Student: How can a small protein grip a site that mixes exposed strand backbone, greasy side chains and charged loops? The target is a bacterial DUF7710 domain-containing protein, possibly a single domain of it, and the design is a 93-residue minibinder.

Target: MLVPFREQVLAMHPPDSVWIFVGAKARFPSGVFANVADAEKWIAEHRLTGVLTEYRVGVGAFDQALREGTFEPRDEREKSPEFIGRFSSASQKHYHYEDGARD

Starting binder: MEIKRFRKGRKTVWVEFEDDGSYVVLVFPGEDNFHLPDAYRVDRDGNVYSISYGFVADDDGFLEPVNQERIISDELKIPRDEIRRLVEEAKRQ

This is the structural model for those sequences.
């Protein structure tokens, strides 16, 4: 069965991960990208300084770290809502940029 | 556990002296511990690895280590000898 080109494009699967850019000293992300190449084009175009980090779609960073075995909670505090909501890991793929170039 | 902190150019470096004689090296992308660093382990024999390392943001958004490491690979973003020199600099602090 042949699917029209337009419907094939619209039926594209969501990416397994997205790449989120947070500028230096920024509190909030300024860009979300489906892949590193698109993010790097934008970062280079604007000569941005900051961090680009991979996030899996549909799973939080804390839960991903548990699944991968890169984090094991040691007490009640490390299972609390406040801890989970503030958690990050250096094992998340990430790249540093300065003036549009990867470090 | 002892932690030494110092600047290297525009970046901040933390070196944690582990009880087993190894070191954790955290290289932050700026002068503050606000964004995810690159994390390395230097073992007692001088081998260097990229590691996972967990963080929790405090009330002001600065990253607090939670010291849950696992060796990821022997692929490094900067030369191995540079990481070793960061450890030696930390010893002089």
């Amino acid at each position: 069965m042949l699917v029209p080109f337009r419907e094939q494009v619209l039926a594209m699967h969501p990416p397994d991960s997205v790449w989120i850019f947070v500028g230096a000293k920024a509190r909030f992300p300024s860009g979300v990208f489906a892949n590193v190449a698109d993010a790097e084009k934008w970062i280079a175009e604007h000569r941005l300084t900051g961090v680009l980090t991979e996030y899996r779609v549909g799973v939080g960073a804390f839960d991903q770290a548990l699944r991968e075995g890169t984090f094991e909670p040691r007490d009640e505090r490390e299972k609390s809502p406040e801890f989970i909501g503030r958690f990050s890991s250096a094992s998340q793929k990430h790249y540093h940029y300065e003036d549009g170039a990867r470090d | 556990m002892e932690i030494k902190r110092f600047r290297k150019g525009r970046k901040t470096v933390w070196v944690e002296f582990e009880d087993d004689g190894s070191y954790v090296v955290l290289v932050f992308p700026g002068e503050d511990n606000f964004h995810l660093p690159d994390a390395y382990r230097v073992d007692r024999d001088g081998n260097v690895y990229s590691i996972s390392y967990g963080f929790v943001a405090d009330d002001d958004g600065f990253l607090e280590p939670v010291n849950q490491e696992r060796i990821i690979s022997d692929e490094l973003k900067i030369p191995r000898d540079e990481i070793r020199r960061l450890v030696e600099e930390a010893k002089r602090q």

Tutor: It has to cover nonpolar surface while giving buried polar groups new partners in place of water. Every structure and outcome here comes from prediction, with no measured affinity behind it. Each candidate is compared with the parent, the best design so far.

Student: What does G to F at position 30 of the binder do?

Tutor: Predicted affinity rises. The loop glycine has no steady contact, whereas phenylalanine lies against target A24, T49, G50 and V51, probably burying surface left uncovered before. This candidate becomes the parent.

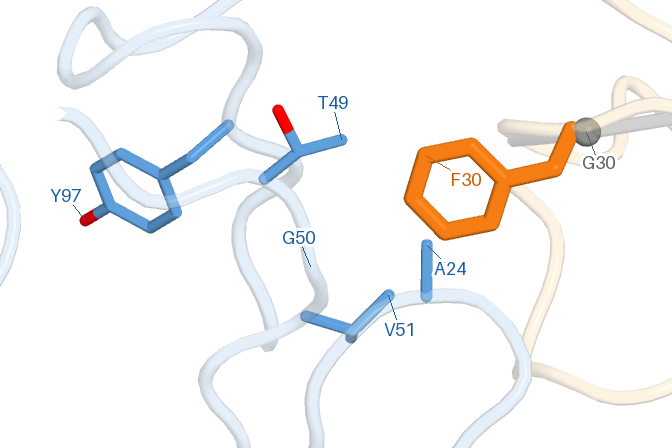
G to F at position 30 near target A24, T49, G50 and V51, with the old residue gray, the new orange and the target's blue. The close-ups each come from a single predicted structure, whose polar contacts are dashed; only those that persist from model to model count as bonds in the text.

Student: And F to L at position 34 with E to Y at position 69?

Tutor: Predicted binding is stronger, and both carry forward. Leucine touches target K25 and R27, where phenylalanine touches A26 and R27. Neither residue at 69 makes steady contact, which suggests a better loop fit at 34, but the replacements are not separated.

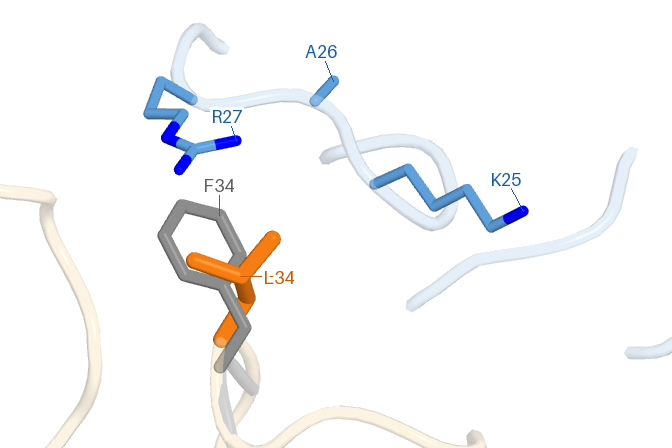
F to L at position 34, with target K25, A26 and R27.

Student: What about R to E at position 10 with F to V at position 55?

Tutor: Predicted affinity falls sharply, so the parent stays. Binder R10 loses its salt bridge to target E98, which glutamate would tend to repel. Valine keeps the backbone hydrogen bond to target S88, though contacts elsewhere with target K25, S89 and R86 are lost. Either replacement could contribute.

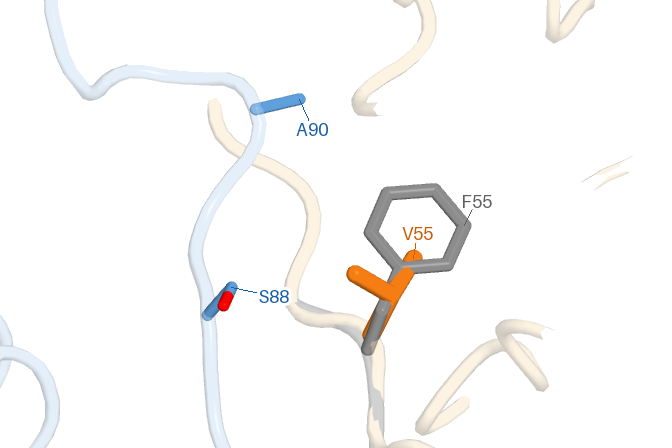
F to V at position 55, with target S88 and A90.

Student: How does G to P at position 54 fare?

Tutor: It is expected to be a stronger binder and becomes the parent. Glycine only grazes target F87, S88 and S89, while proline rests against target F71 and F87. Its ring offers these aromatics a nonpolar face and may also steady the binder's strand.

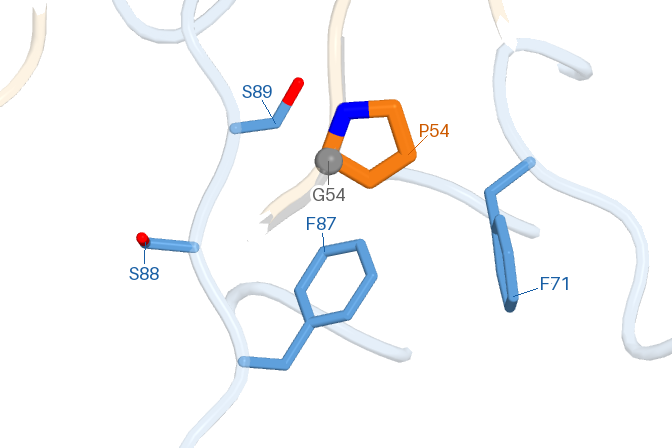
G to P at position 54, with target F71, F87, S88 and S89.

Student: R to K at position 70?

Tutor: Predicted affinity is about the same, and arginine stays. Both touch target T70. Lysine adds a salt bridge to target E72, but water may compete well for those charges, leaving little net gain.

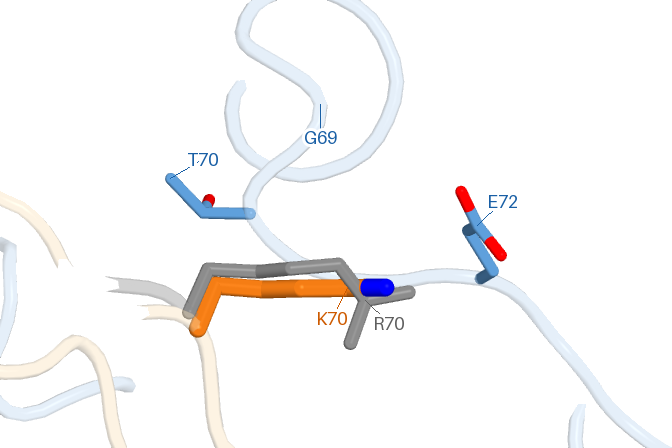
R to K at position 70, with target G69, T70 and E72.

Student: What happens with P to L at position 37?

Tutor: Predicted binding is much weaker, so proline remains. Both residues make a backbone hydrogen bond to target H94, and the contacts don't explain the drop. Perhaps proline holds this loop in its binding shape.

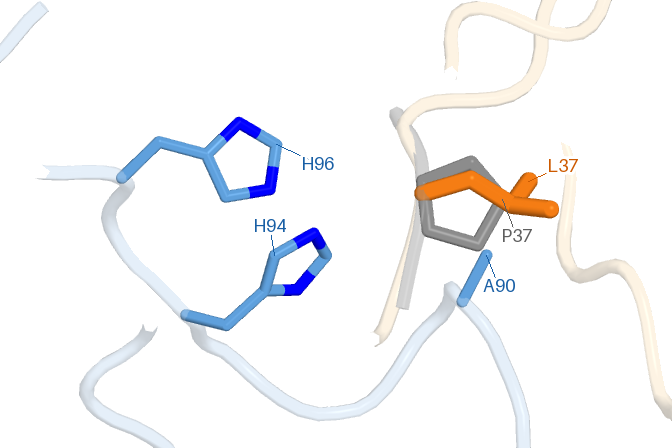
P to L at position 37, with target A90, H94 and H96.

Student: And A to P at position 57 with Q to N at position 68?

Tutor: Predicted affinity falls steeply, and neither is kept. Binder A57 pairs with the backbone of target R86; proline, which has no amide hydrogen, hardly reaches that residue. Asparagine retains the contacts with target F71 and E72 and adds R74 and E78. Broken backbone pairing is the likelier cause, though it is not isolated.

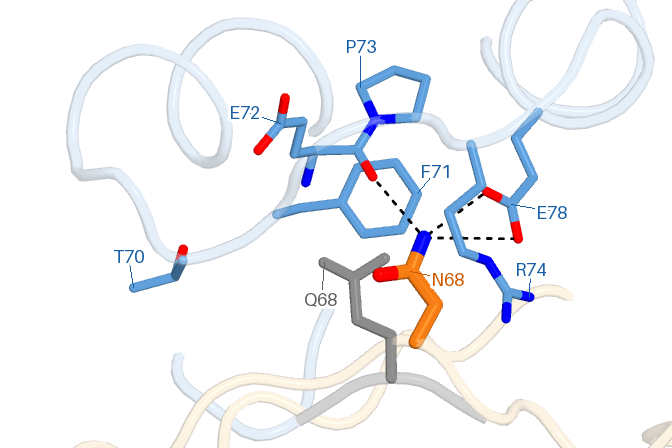
Q to N at position 68, with target F71, E72, R74 and E78.

Student: What does R to L at position 70 do?

Tutor: Predicted binding holds level, and the parent is unchanged. Leucine touches target T70 as arginine and lysine do, so positive charge seems optional here.

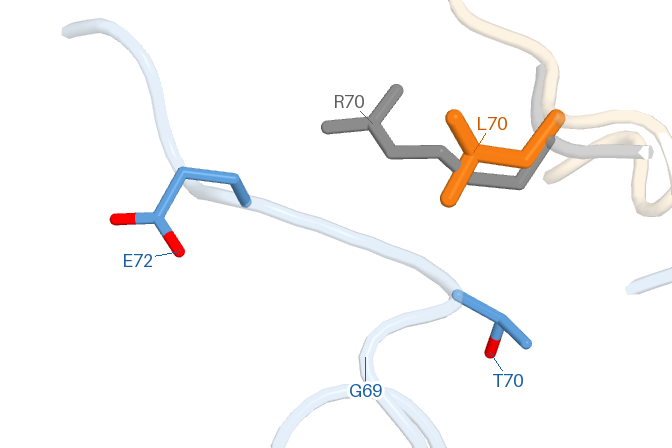
R to L at position 70, with target G69, T70 and E72.

Student: How about R to K at position 10 with F to M at position 55?

Tutor: This candidate is expected to be a weaker binder and is set aside. Lysine preserves the salt bridge to target E98, and methionine the backbone bond to target S88, so the contacts leave the loss unexplained.

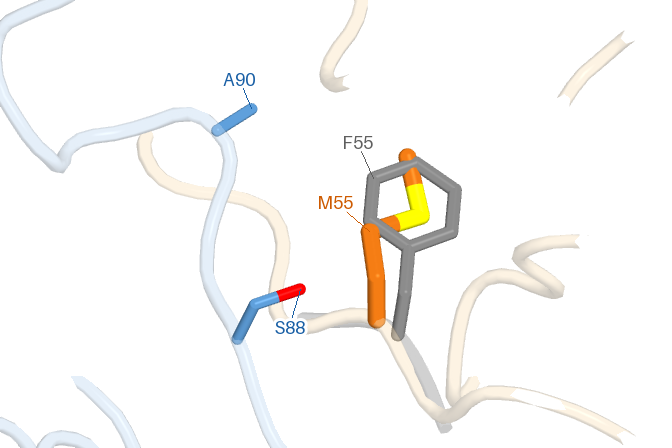
F to M at position 55, with target S88 and A90.

Student: V to S at position 66?

Tutor: There is a large fall in predicted affinity, so valine stays. It nestles against target F71 and F83. Serine keeps the backbone bond to target R74 but loses both aromatic contacts, presumably being too small and polar for that patch.

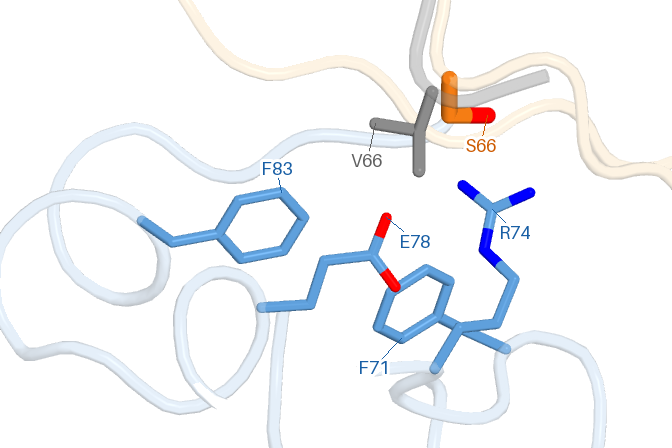
V to S at position 66, with target F71, R74 and F83.

Student: What of L to G at position 36 with V to G at position 56?

Tutor: Predicted binding is far weaker, and both are discarded. Binder L36 covers target S89 and H94, while binder V56 leans on target F83 and R86. The glycines give up nearly all that packing, and binder A57 loses its backbone pairing with target R86. Lost burial and added flexibility may both matter, with each position's share unknown.

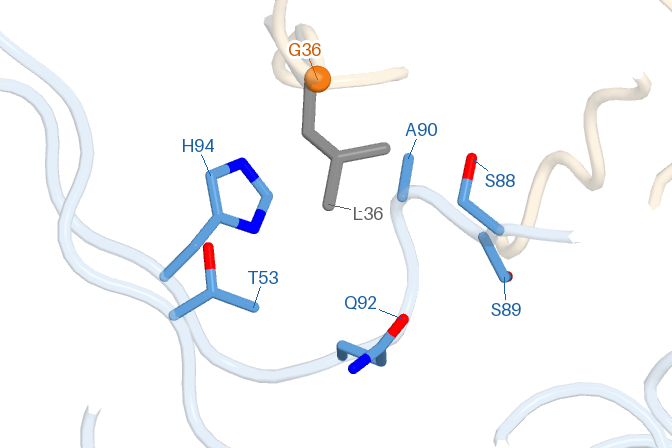
L to G at position 36, with target S88, S89 and H94.

Student: And H to P at position 35 with D to N at position 38?

Tutor: A much weaker binder is expected, so the parent stands. Histidine contacts target V22, A24 and V51 and hydrogen-bonds to the target backbone at G23 and K25. Proline keeps only V51, and neighbouring binder L34 loses its contacts too. Asparagine still bonds to target H94, so suspicion falls on position 35, without proof.

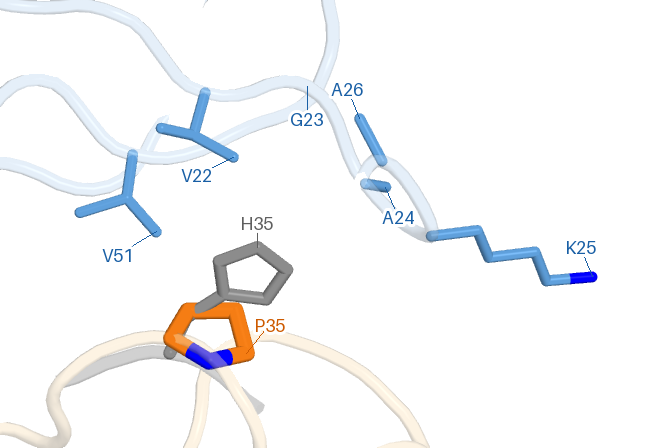
H to P at position 35, with target V22, G23, A24, K25 and V51.

Student: What does L to P at position 34 do?

Tutor: Predicted affinity falls, and leucine is retained. It reaches target K25 and R27, probably along their hydrocarbon stems, whereas proline makes no lasting contact.

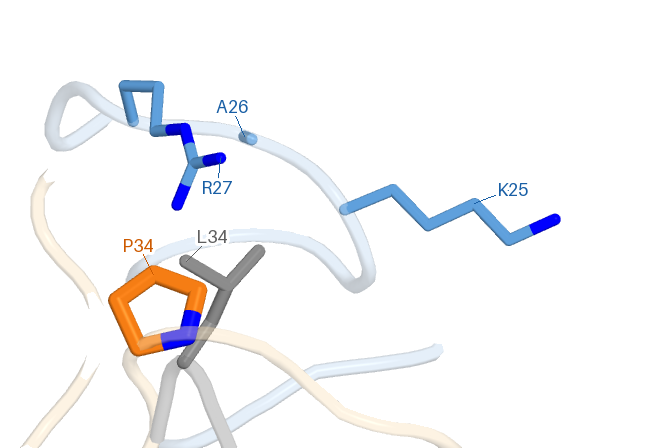
L to P at position 34, with target K25, A26 and R27.

Student: F to L at position 30?

Tutor: Predicted binding is weaker, so phenylalanine stays. Leucine touches target A24 but lets go of T49, G50 and V51. Taken with the glycine result, this suggests the patch rewards a broad ring.

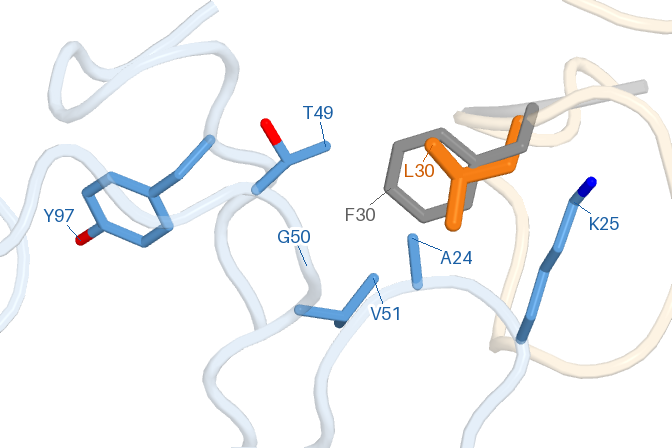
F to L at position 30, with target A24, T49, G50 and V51.

Student: How does R to K at position 10 fare alone?

Tutor: Predicted affinity hardly moves, and the parent keeps arginine. Either residue forms the salt bridge to target E98. That points to methionine at 55 as the liability in the earlier pair, perhaps because phenylalanine supports the binder's strand better.

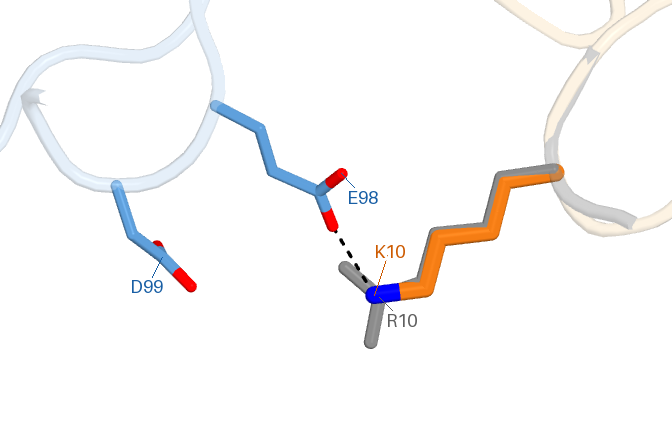
R to K at position 10, with target E98 and D99.

Student: What about D to N at position 32?

Tutor: Predicted binding is essentially unchanged, and the replacement is not adopted. Aspartate merely brushes target K25 and asparagine has no steady contact, so this charge appears to contribute little.

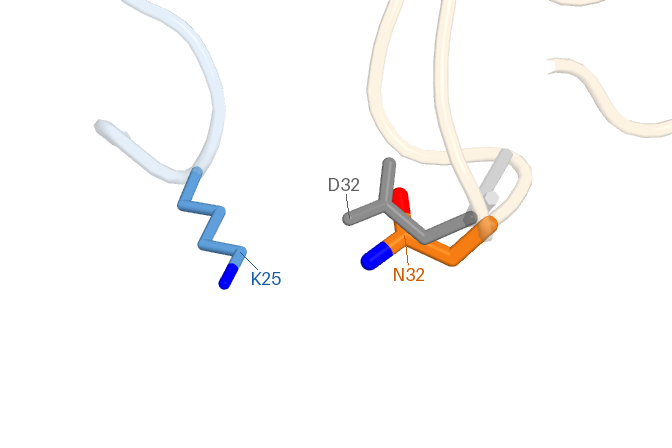
D to N at position 32, with target K25.

Student: And F to Y at position 62?

Tutor: It is expected to bind about equally well, so the parent stays. Both rings only skim target R27, and the added hydroxyl gains no target contact.

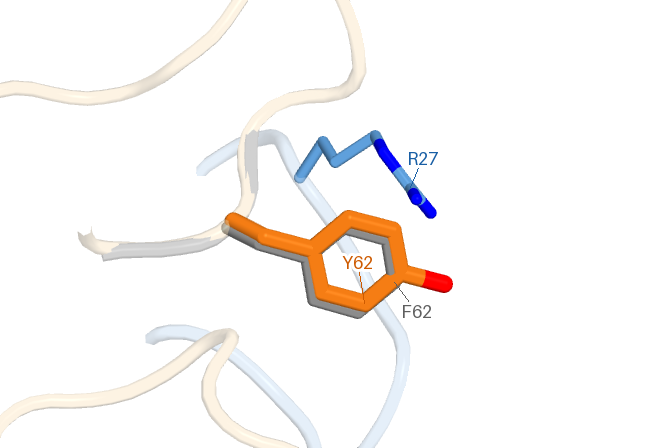
F to Y at position 62, with target R27.

Student: Which design comes out best overall?

Tutor: The one combining G to F at position 30, F to L at position 34, G to P at position 54 and E to Y at position 69. Its predicted binding is far stronger than the starting binder's, and its interface is modelled with confidence.

Final binder: MEIKRFRKGRKTVWVEFEDDGSYVVLVFPFEDNLHLPDAYRVDRDGNVYSISYPFVADDDGFLEPVNQYRIISDELKIPRDEIRRLVEEAKRQ

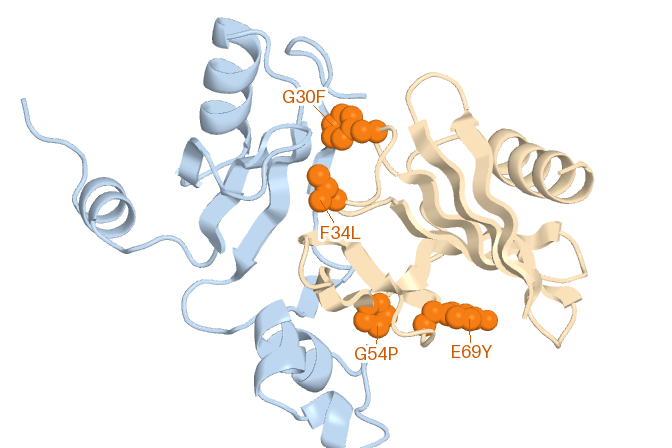
The whole final complex, with the target pale blue, the binder pale orange and side chains that differ from the start as orange spheres.

Student: So what does this target want from a binder?

Tutor: The predictions favor a paired strand flanked by nonpolar packing. Binder Y53, F55 and A57 bond backbone to backbone with target A90, S88 and R86, while compact nonpolar residues at binder 54, 56 and 66 cover target F71, F83 and F87.

In the binder's loop, they favor a broad aromatic at 30, leucine at 34 and proline at 37. Paired replacements also support a histidine that packs and hydrogen-bonds at 35 and leucine at 36. Either arginine or lysine at 10 suits target E98, and binder positions 32, 62 and 70 tolerate the replacements tried.

The predictions argue against shrinking the nonpolar anchors, making 66 polar or putting proline at 34. Less directly, they warn against proline at 35 or 57, an acid at 10 and giving up phenylalanine at 55.